# Substitutions in a minibinder against a GntR family transcriptional regulator

The target is a GntR family transcriptional regulator from Burkholderiales.

Target sequence: MPTDLSGLLLAAEGATIELLKTEKGVMPANILHTSGKLAPSYQHWRRRHSREGHPYYLGDAYIDERLSRRIPKSAFKQYTTMRILRDMPDLKLQEIHQTITIGTADVELSRMLEIPLNAPVAHAYRTATDADGTIVFVGNGVYRGDVVRLDIKVAL

Starting binder sequence: MTKEFKLDDLPPTVDMILYFPDDPDEPDYVVVRLDGEEFTVYLDDNGKIDLEKFKEYLKEKQIKNQRKKLPLIAALVEKFLLKEYFGDDE

A model of the two together, with the target as the first chain:
């Protein structure tokens, strides 16, 4: 039996999302991708994802406040921001731009992710633009390097 | 063949843009940039990578020495983009 479903279920059942901070009426910081026009204001969420008590991801999400007003707070404890946007009625996205860069943990990341100073990390910089060219989402996140595993089946 | 990649296997920067074309007959697709090269990955109607179309893309472009990158490109798109956007939370 080559398939092991227990690993998949553990990943889904063991993950928790901690809401660290939220702030309304702000503008995104550290926007890597600037093609598109900014919304009038955003709501910010800072979240830390853990599995079995071990942090693996720290992220800052900024969502156009005209959209975030319609998102129940419970959704931010269960879903990624991109999943929330996918499920929003009447939202048509034009593109999602993502840049992944490899870095090392500074003092804050070392503390927040419970990893050694200078441990490898992956930074993810994301934007989503709606059909009108408005940047409705800016996301800046960091993954622990030792939990970044890329598995894919290639038929050849 | 199943491939595993670790952080050390990644180039320093990977850039990905998922496009949602207005034309309903055009599939959604991802443009991936890494190592100074650009690749197009088409999606099927379920938001999954169309691996057969990607293999044909590589053949058409005569990118023979880049076929070894197919598993890495697919894994990056799947892990950092498609699972985040199309995946189901259970």
């Amino acid at each position: 039996m080559p398939t092991d479903l227990s690993g998949l279920l553990l990943a889904a059942e063991g993950a928790t999302i901690e809401l660290l901070k939220t702030e309304k009426g702000v503008m995104p910081a550290n926007i890597l991708h600037t093609s598109g026009k900014l919304a009038p204001s955003y709501q910010h969420w800072r979240r830390r994802h853990s599995r079995e008590g071990h942090p693996y991801y720290l992220g800052d999400a900024y969502i156009d406040e005209r959209l975030s007003r319609r998102i129940p707070k419970s959704a931010f404890k269960q879903y990624t921001t991109m999943r929330i946007l996918r499920d929003m009625p009447d939202l048509k996205l034009q593109e999602i731009h993502q840049t992944i860069t490899i870095g090392t943990a500074d003092v804050e990341l070392s503390r927040m992710l419970e990893i050694p100073l200078n441990a490898p990390v992956a930074h993810a910089y994301r934007t989503a633009t709606d059909a009108d060219g408005t940047i409705v989402f800016v996301g800046n996140g960091v993954y622990r390097g030792d939990v970044v595993r890329l598995d894919i089946k290639v038929a050849l | 063949m199943t491939k595993e990649f670790k952080l050390d296997d990644l180039p320093p920067t990977v850039d990905m843009i998922l496009y949602f074309p207005d034309d309903p007959d055009e599939p959604d697709y991802v443009v991936v940039r890494l190592d100074g090269e650009e690749f197009t990955v088409y999606l099927d109607d379920n938001g999954k990578i169309d691996l057969e179309k990607f293999k044909e893309y590589l053949k058409e472009k005569q990118i023979k020495n880049q076929r070894k990158k197919l598993p890495l490109i697919a894994a990056l798109v799947e892990k950092f983009l498609l699972k985040e956007y199309f995946g189901d939370d259970e």

All structures and binding outcomes here are computer predictions rather than laboratory measurements.

## Glycine in place of Phe20

Binder Phe20, on the second strand, rests against target Leu93, Gln94, Glu95 and Ile96. With glycine here, the mutant is predicted to bind far worse than the starting design. The backbone hydrogen bond to target Gln94 survives, so the likely cost is the lost ring packing, along with glycine's poor fit to strands.

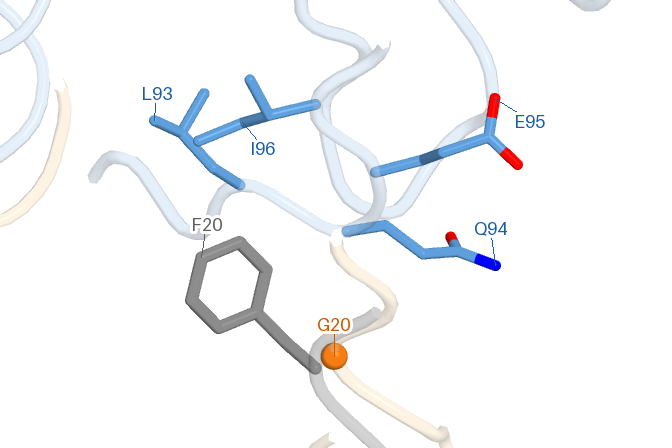
Glycine in place of Phe20 near target Leu93, Gln94, Glu95 and Ile96, with the old side chain gray, the new residue orange and target residues blue. These views use one predicted model apiece and draw its polar contacts as dashes; the description keeps to bonds found in a majority of the models.

## Alanine, leucine and phenylalanine in place of Leu72, Phe80 and Tyr85

In the binder's second helix, Leu72 grazes target Leu150, Phe80 packs against target Ile100 and Tyr143, and Tyr85 meets target Met82, Arg86, Leu93 and Ile96. Predicted binding is worse. Binder Phe85 keeps the tyrosine's partners, while Leu80 trades target Tyr143 for Leu9. Smaller side chains may pack less fully, but no single substitution can be blamed.

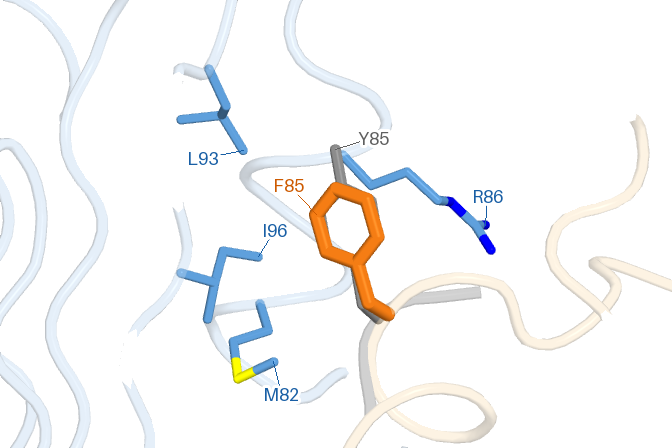
Phenylalanine in place of Tyr85, with target Met82, Arg86, Leu93 and Ile96.

## Glutamate in place of Asp88

Asp88, in the binder's tail, only brushes target Arg83. The mutant is predicted to bind about as well as the current lead. Glutamate keeps the charge and the same faint contact, which probably explains the tie.

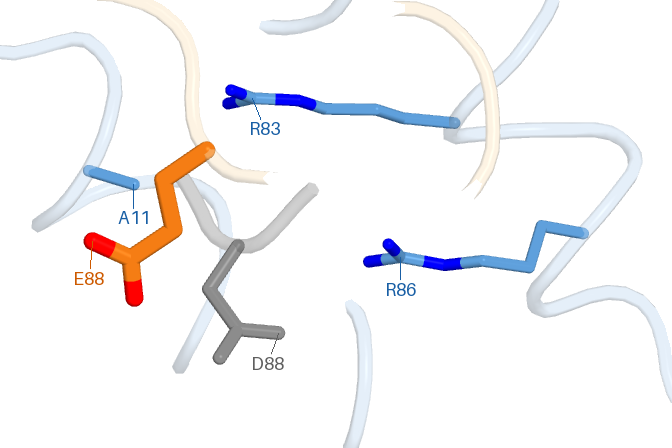
Glutamate in place of Asp88, with target Ala11, Arg83 and Arg86.

## Arginine in place of Leu18

Binder Leu18 both packs against target Ile96 and shares a backbone hydrogen bond with it. With arginine, the design is predicted to bind worse. The hydrogen bond stays but the packing goes, suggesting that a charged side chain is a poor partner for this nonpolar surface.

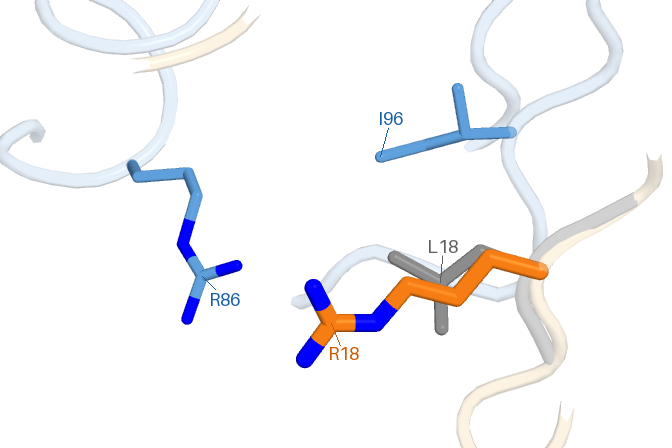
Arginine in place of Leu18, with target Arg86 and Ile96.

## Tyrosine in place of Val14, tryptophan in place of Leu18 and Asp88

Binder Val14 pairs with the backbone of target Ile100, Leu18 lies against target Ile96, and Asp88 skims target Arg83. This mutant is predicted to bind far worse. Both new strand residues pack against their partners and Trp88 finds no stable contact, while binder Thr13, Met16 and Ala74 lose packing. The large rings may crowd the interface, though their effects cannot be separated.

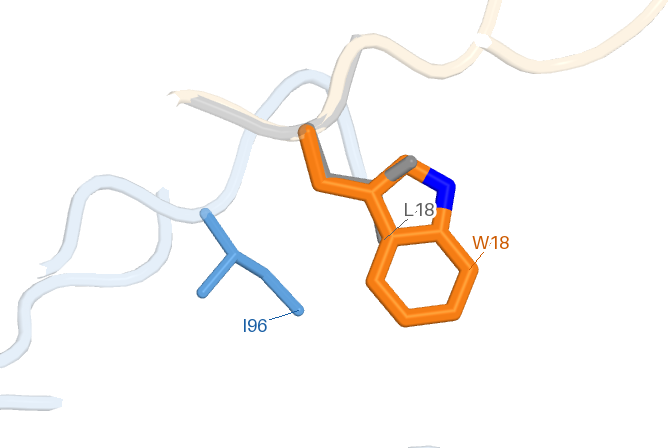
Tryptophan in place of Leu18, with target Ile96.

## Valine in place of Leu72

Binder Leu72 makes only glancing contact with target Leu150. Valine here gives worse predicted binding. It packs against target Ile152, but binder Met16 and Ala74 lose packing, and binder Lys55 loses its hydrogen bond to target Ala155. Leucine may help position the helix, and valine is less suited to helices.

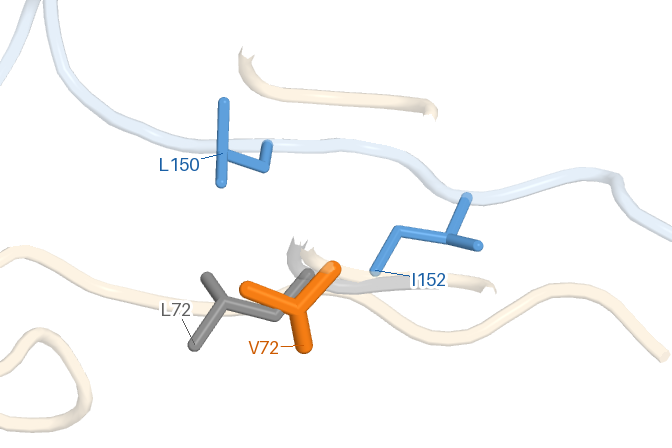
Valine in place of Leu72, with target Leu150 and Ile152.

## Serine in place of Phe86

Binder Phe86 hydrogen-bonds to target Arg86 through its own backbone. Predicted binding is essentially unchanged with serine. That bond persists, and although neighboring binder Tyr85 loses some contacts, the ring appears dispensable.

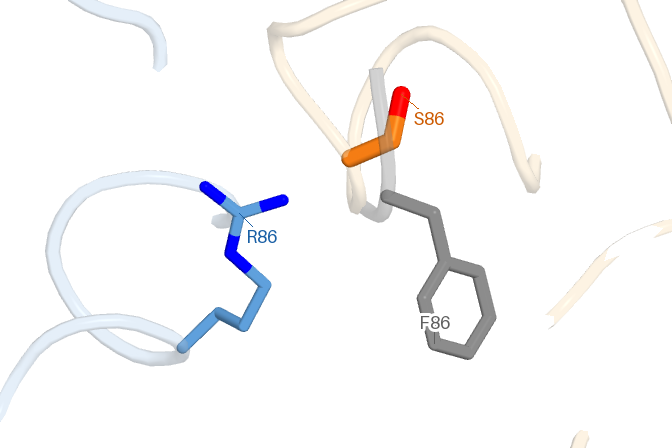
Serine in place of Phe86, with target Arg86.

## Lysine in place of Leu7, tyrosine in place of Glu84 and Asp88

Binder Leu7 nestles among target Ile102, Pro120, Val121, Gly145 and Val148. Binder Glu84 contacts target Thr80, Met82, Arg83 and Tyr143, and Asp88 lightly touches target Arg83. The mutant is predicted to bind far worse.

The binder shifts, Lys7 has no lasting contact, and the first strand loses backbone bonds to target Ile152 and Val154. Both tyrosines find partners without making up the loss. Putting a charge at a nonpolar anchor is a plausible cause, but it is not tested alone.

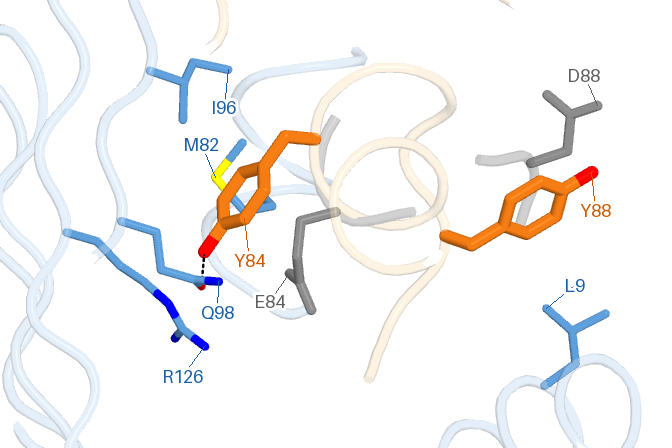
Tyrosine in place of Glu84 and Asp88, with target Leu9, Met82, Ile96, Gln98 and Arg126, and the old binder overlaid on the new pose.

## Serine in place of Leu70

Binder Leu70 leans on target Val154. The serine mutant is predicted to bind much like the current lead. Serine gives up that packing and just reaches target Leu156, so the original contact seems to contribute little.

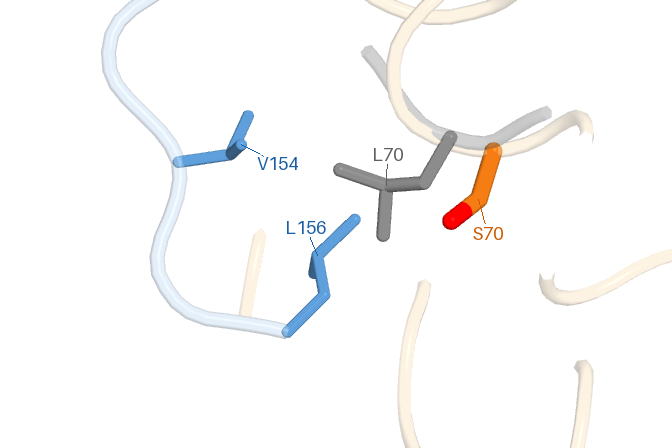
Serine in place of Leu70, with target Val154 and Leu156.

## Asparagine in place of Phe20

Binder Phe20 covers the target stretch from Leu93 to Ile96. With asparagine, predicted binding is far worse. No reliable bound arrangement emerges, so new contacts cannot be read. A small polar amide presumably cannot replace the ring's nonpolar packing.

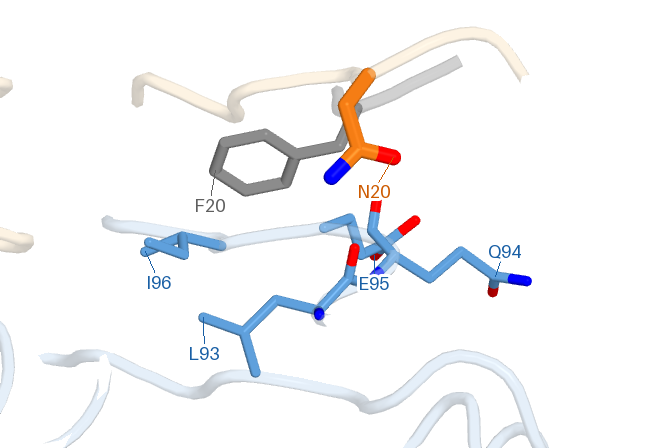
Asparagine in place of Phe20, laid onto the earlier pose beside target Leu93, Gln94, Glu95 and Ile96.

## Isoleucine in place of Leu10

Leu10, in the loop between the binder's first two strands, touches target Ile102. The mutant is predicted to bind better and becomes the current lead. Isoleucine retains that contact and adds target Leu150, so its different branching probably fits this hydrophobic patch more closely.

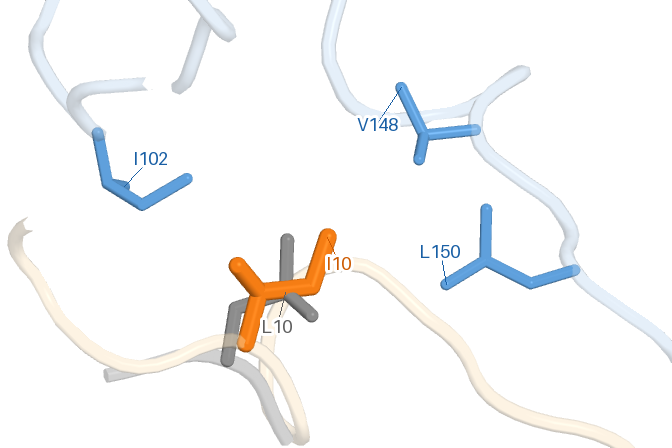
Isoleucine in place of Leu10, with target Ile102, Val148 and Leu150.

## Tyrosine in place of Lys3 and Phe5, valine in place of Glu84

Binder Lys3 and Phe5 pair with the backbone of target Ile152 and Leu150, respectively, and Phe5 also packs against that leucine. Binder Glu84 touches target Met82 and hydrogen-bonds to target Tyr143. Predicted binding is better, and all three substitutions join Ile10 in the current lead.

Binder Tyr3 adds packing against target Val154, Tyr5 preserves the old contacts, and Val84 scarcely reaches target Met82. Binder Asp22 also gains a salt bridge to target Lys92. The extra packing may help, but the credit belongs to the set.

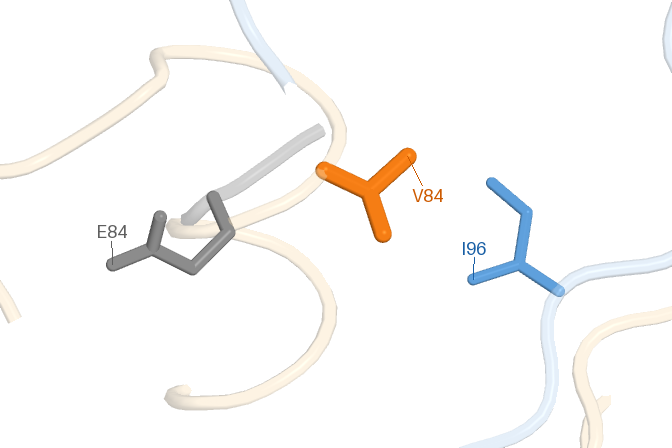
Valine in place of Glu84, with target Ile96 and the old binder overlaid on the new pose.

## Lysine, glutamine and asparagine in place of Pro12, Lys83 and Glu90

Binder Pro12 makes a backbone hydrogen bond with target Ile102, Lys83 has no consistent partner, and Glu90 bonds through its backbone to target Tyr143. The result is predicted to bind far worse. Both bonds vanish, all three new residues make only faint contacts, and binder Ile10 loses target Leu150. Proline may hold the loop in shape, though the other substitutions could also be responsible.

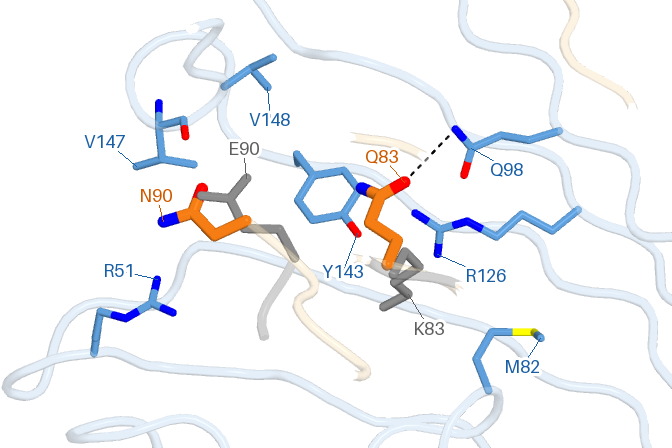
Asparagine in place of Glu90 and glutamine in place of Lys83, with target Arg51, Met82, Gln98, Arg126, Tyr143, Val147 and Val148.

## Tyrosine in place of Phe20

In the current lead, binder Phe20 sits against target Leu93, Gln94 and Ile96. Tyrosine adds only a hydroxyl, and the mutant is predicted to bind far worse. The local contacts all remain and do not explain the drop, although binder Ile10 and Leu51 lose packing elsewhere. Taken with glycine and asparagine, this suggests that the site needs both bulk and nonpolar character.

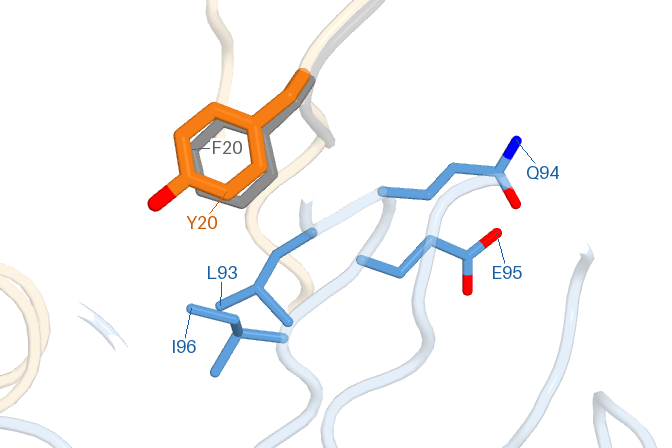
Tyrosine in place of Phe20, with target Leu93, Gln94, Glu95 and Ile96.

## Valine in place of Ala75

Binder Ala75 faces target Ile152 from the second helix. With valine, predicted binding is worse. Valine also reaches target Leu150, but binder Leu70 and Ala74 lose their packing against target Val154 and Ile152. The added bulk may nudge the helix out of place.

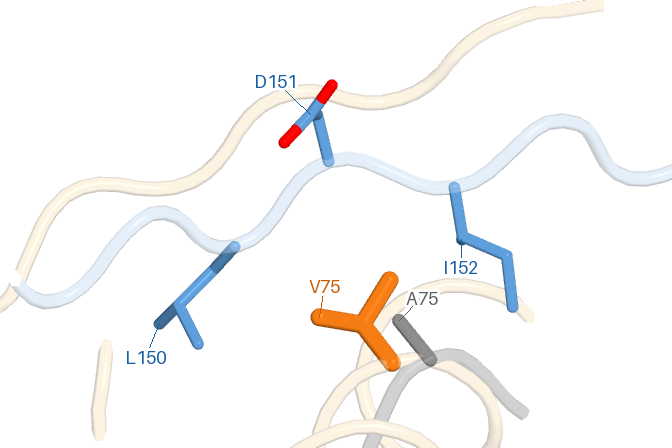
Valine in place of Ala75, with target Leu150, Asp151 and Ile152.

## The final design

The best design carries tyrosine in place of Lys3 and Phe5, isoleucine in place of Leu10, and valine in place of Glu84. It is predicted to bind far better than the start, with a confidently modelled interface.

Final binder sequence: MTYEYKLDDIPPTVDMILYFPDDPDEPDYVVVRLDGEEFTVYLDDNGKIDLEKFKEYLKEKQIKNQRKKLPLIAALVEKFLLKVYFGDDE

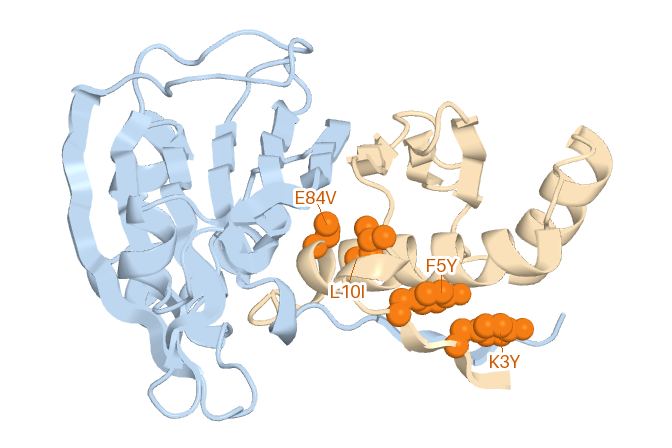
The final complex, with the target pale blue, the binder pale orange and the changed side chains as orange spheres.

## What this target wants from a binder

The predictions favor backbone pairing along two target strands: binder residues 1 to 5 against target Leu150 to Val154, and binder residues 12 to 20 against target Gln94 to Ile102. Nonpolar side chains appear to secure this pairing. Single substitutions support phenylalanine at binder position 20 and leucine at 18, both against target Ile96, and isoleucine at 10, between target Ile102 and Leu150. Combined mutants give weaker support for Tyr3, Tyr5, Leu7 and Pro12 in the binder.

In the binder's second helix, the predictions favor Leu72 and a small Ala75, while positions 70, 86 and 88 tolerate the single substitutions tried. They argue against charge at the nonpolar anchors, a smaller or more polar residue at binder position 20, and bulk that gains one contact at the expense of its neighbors.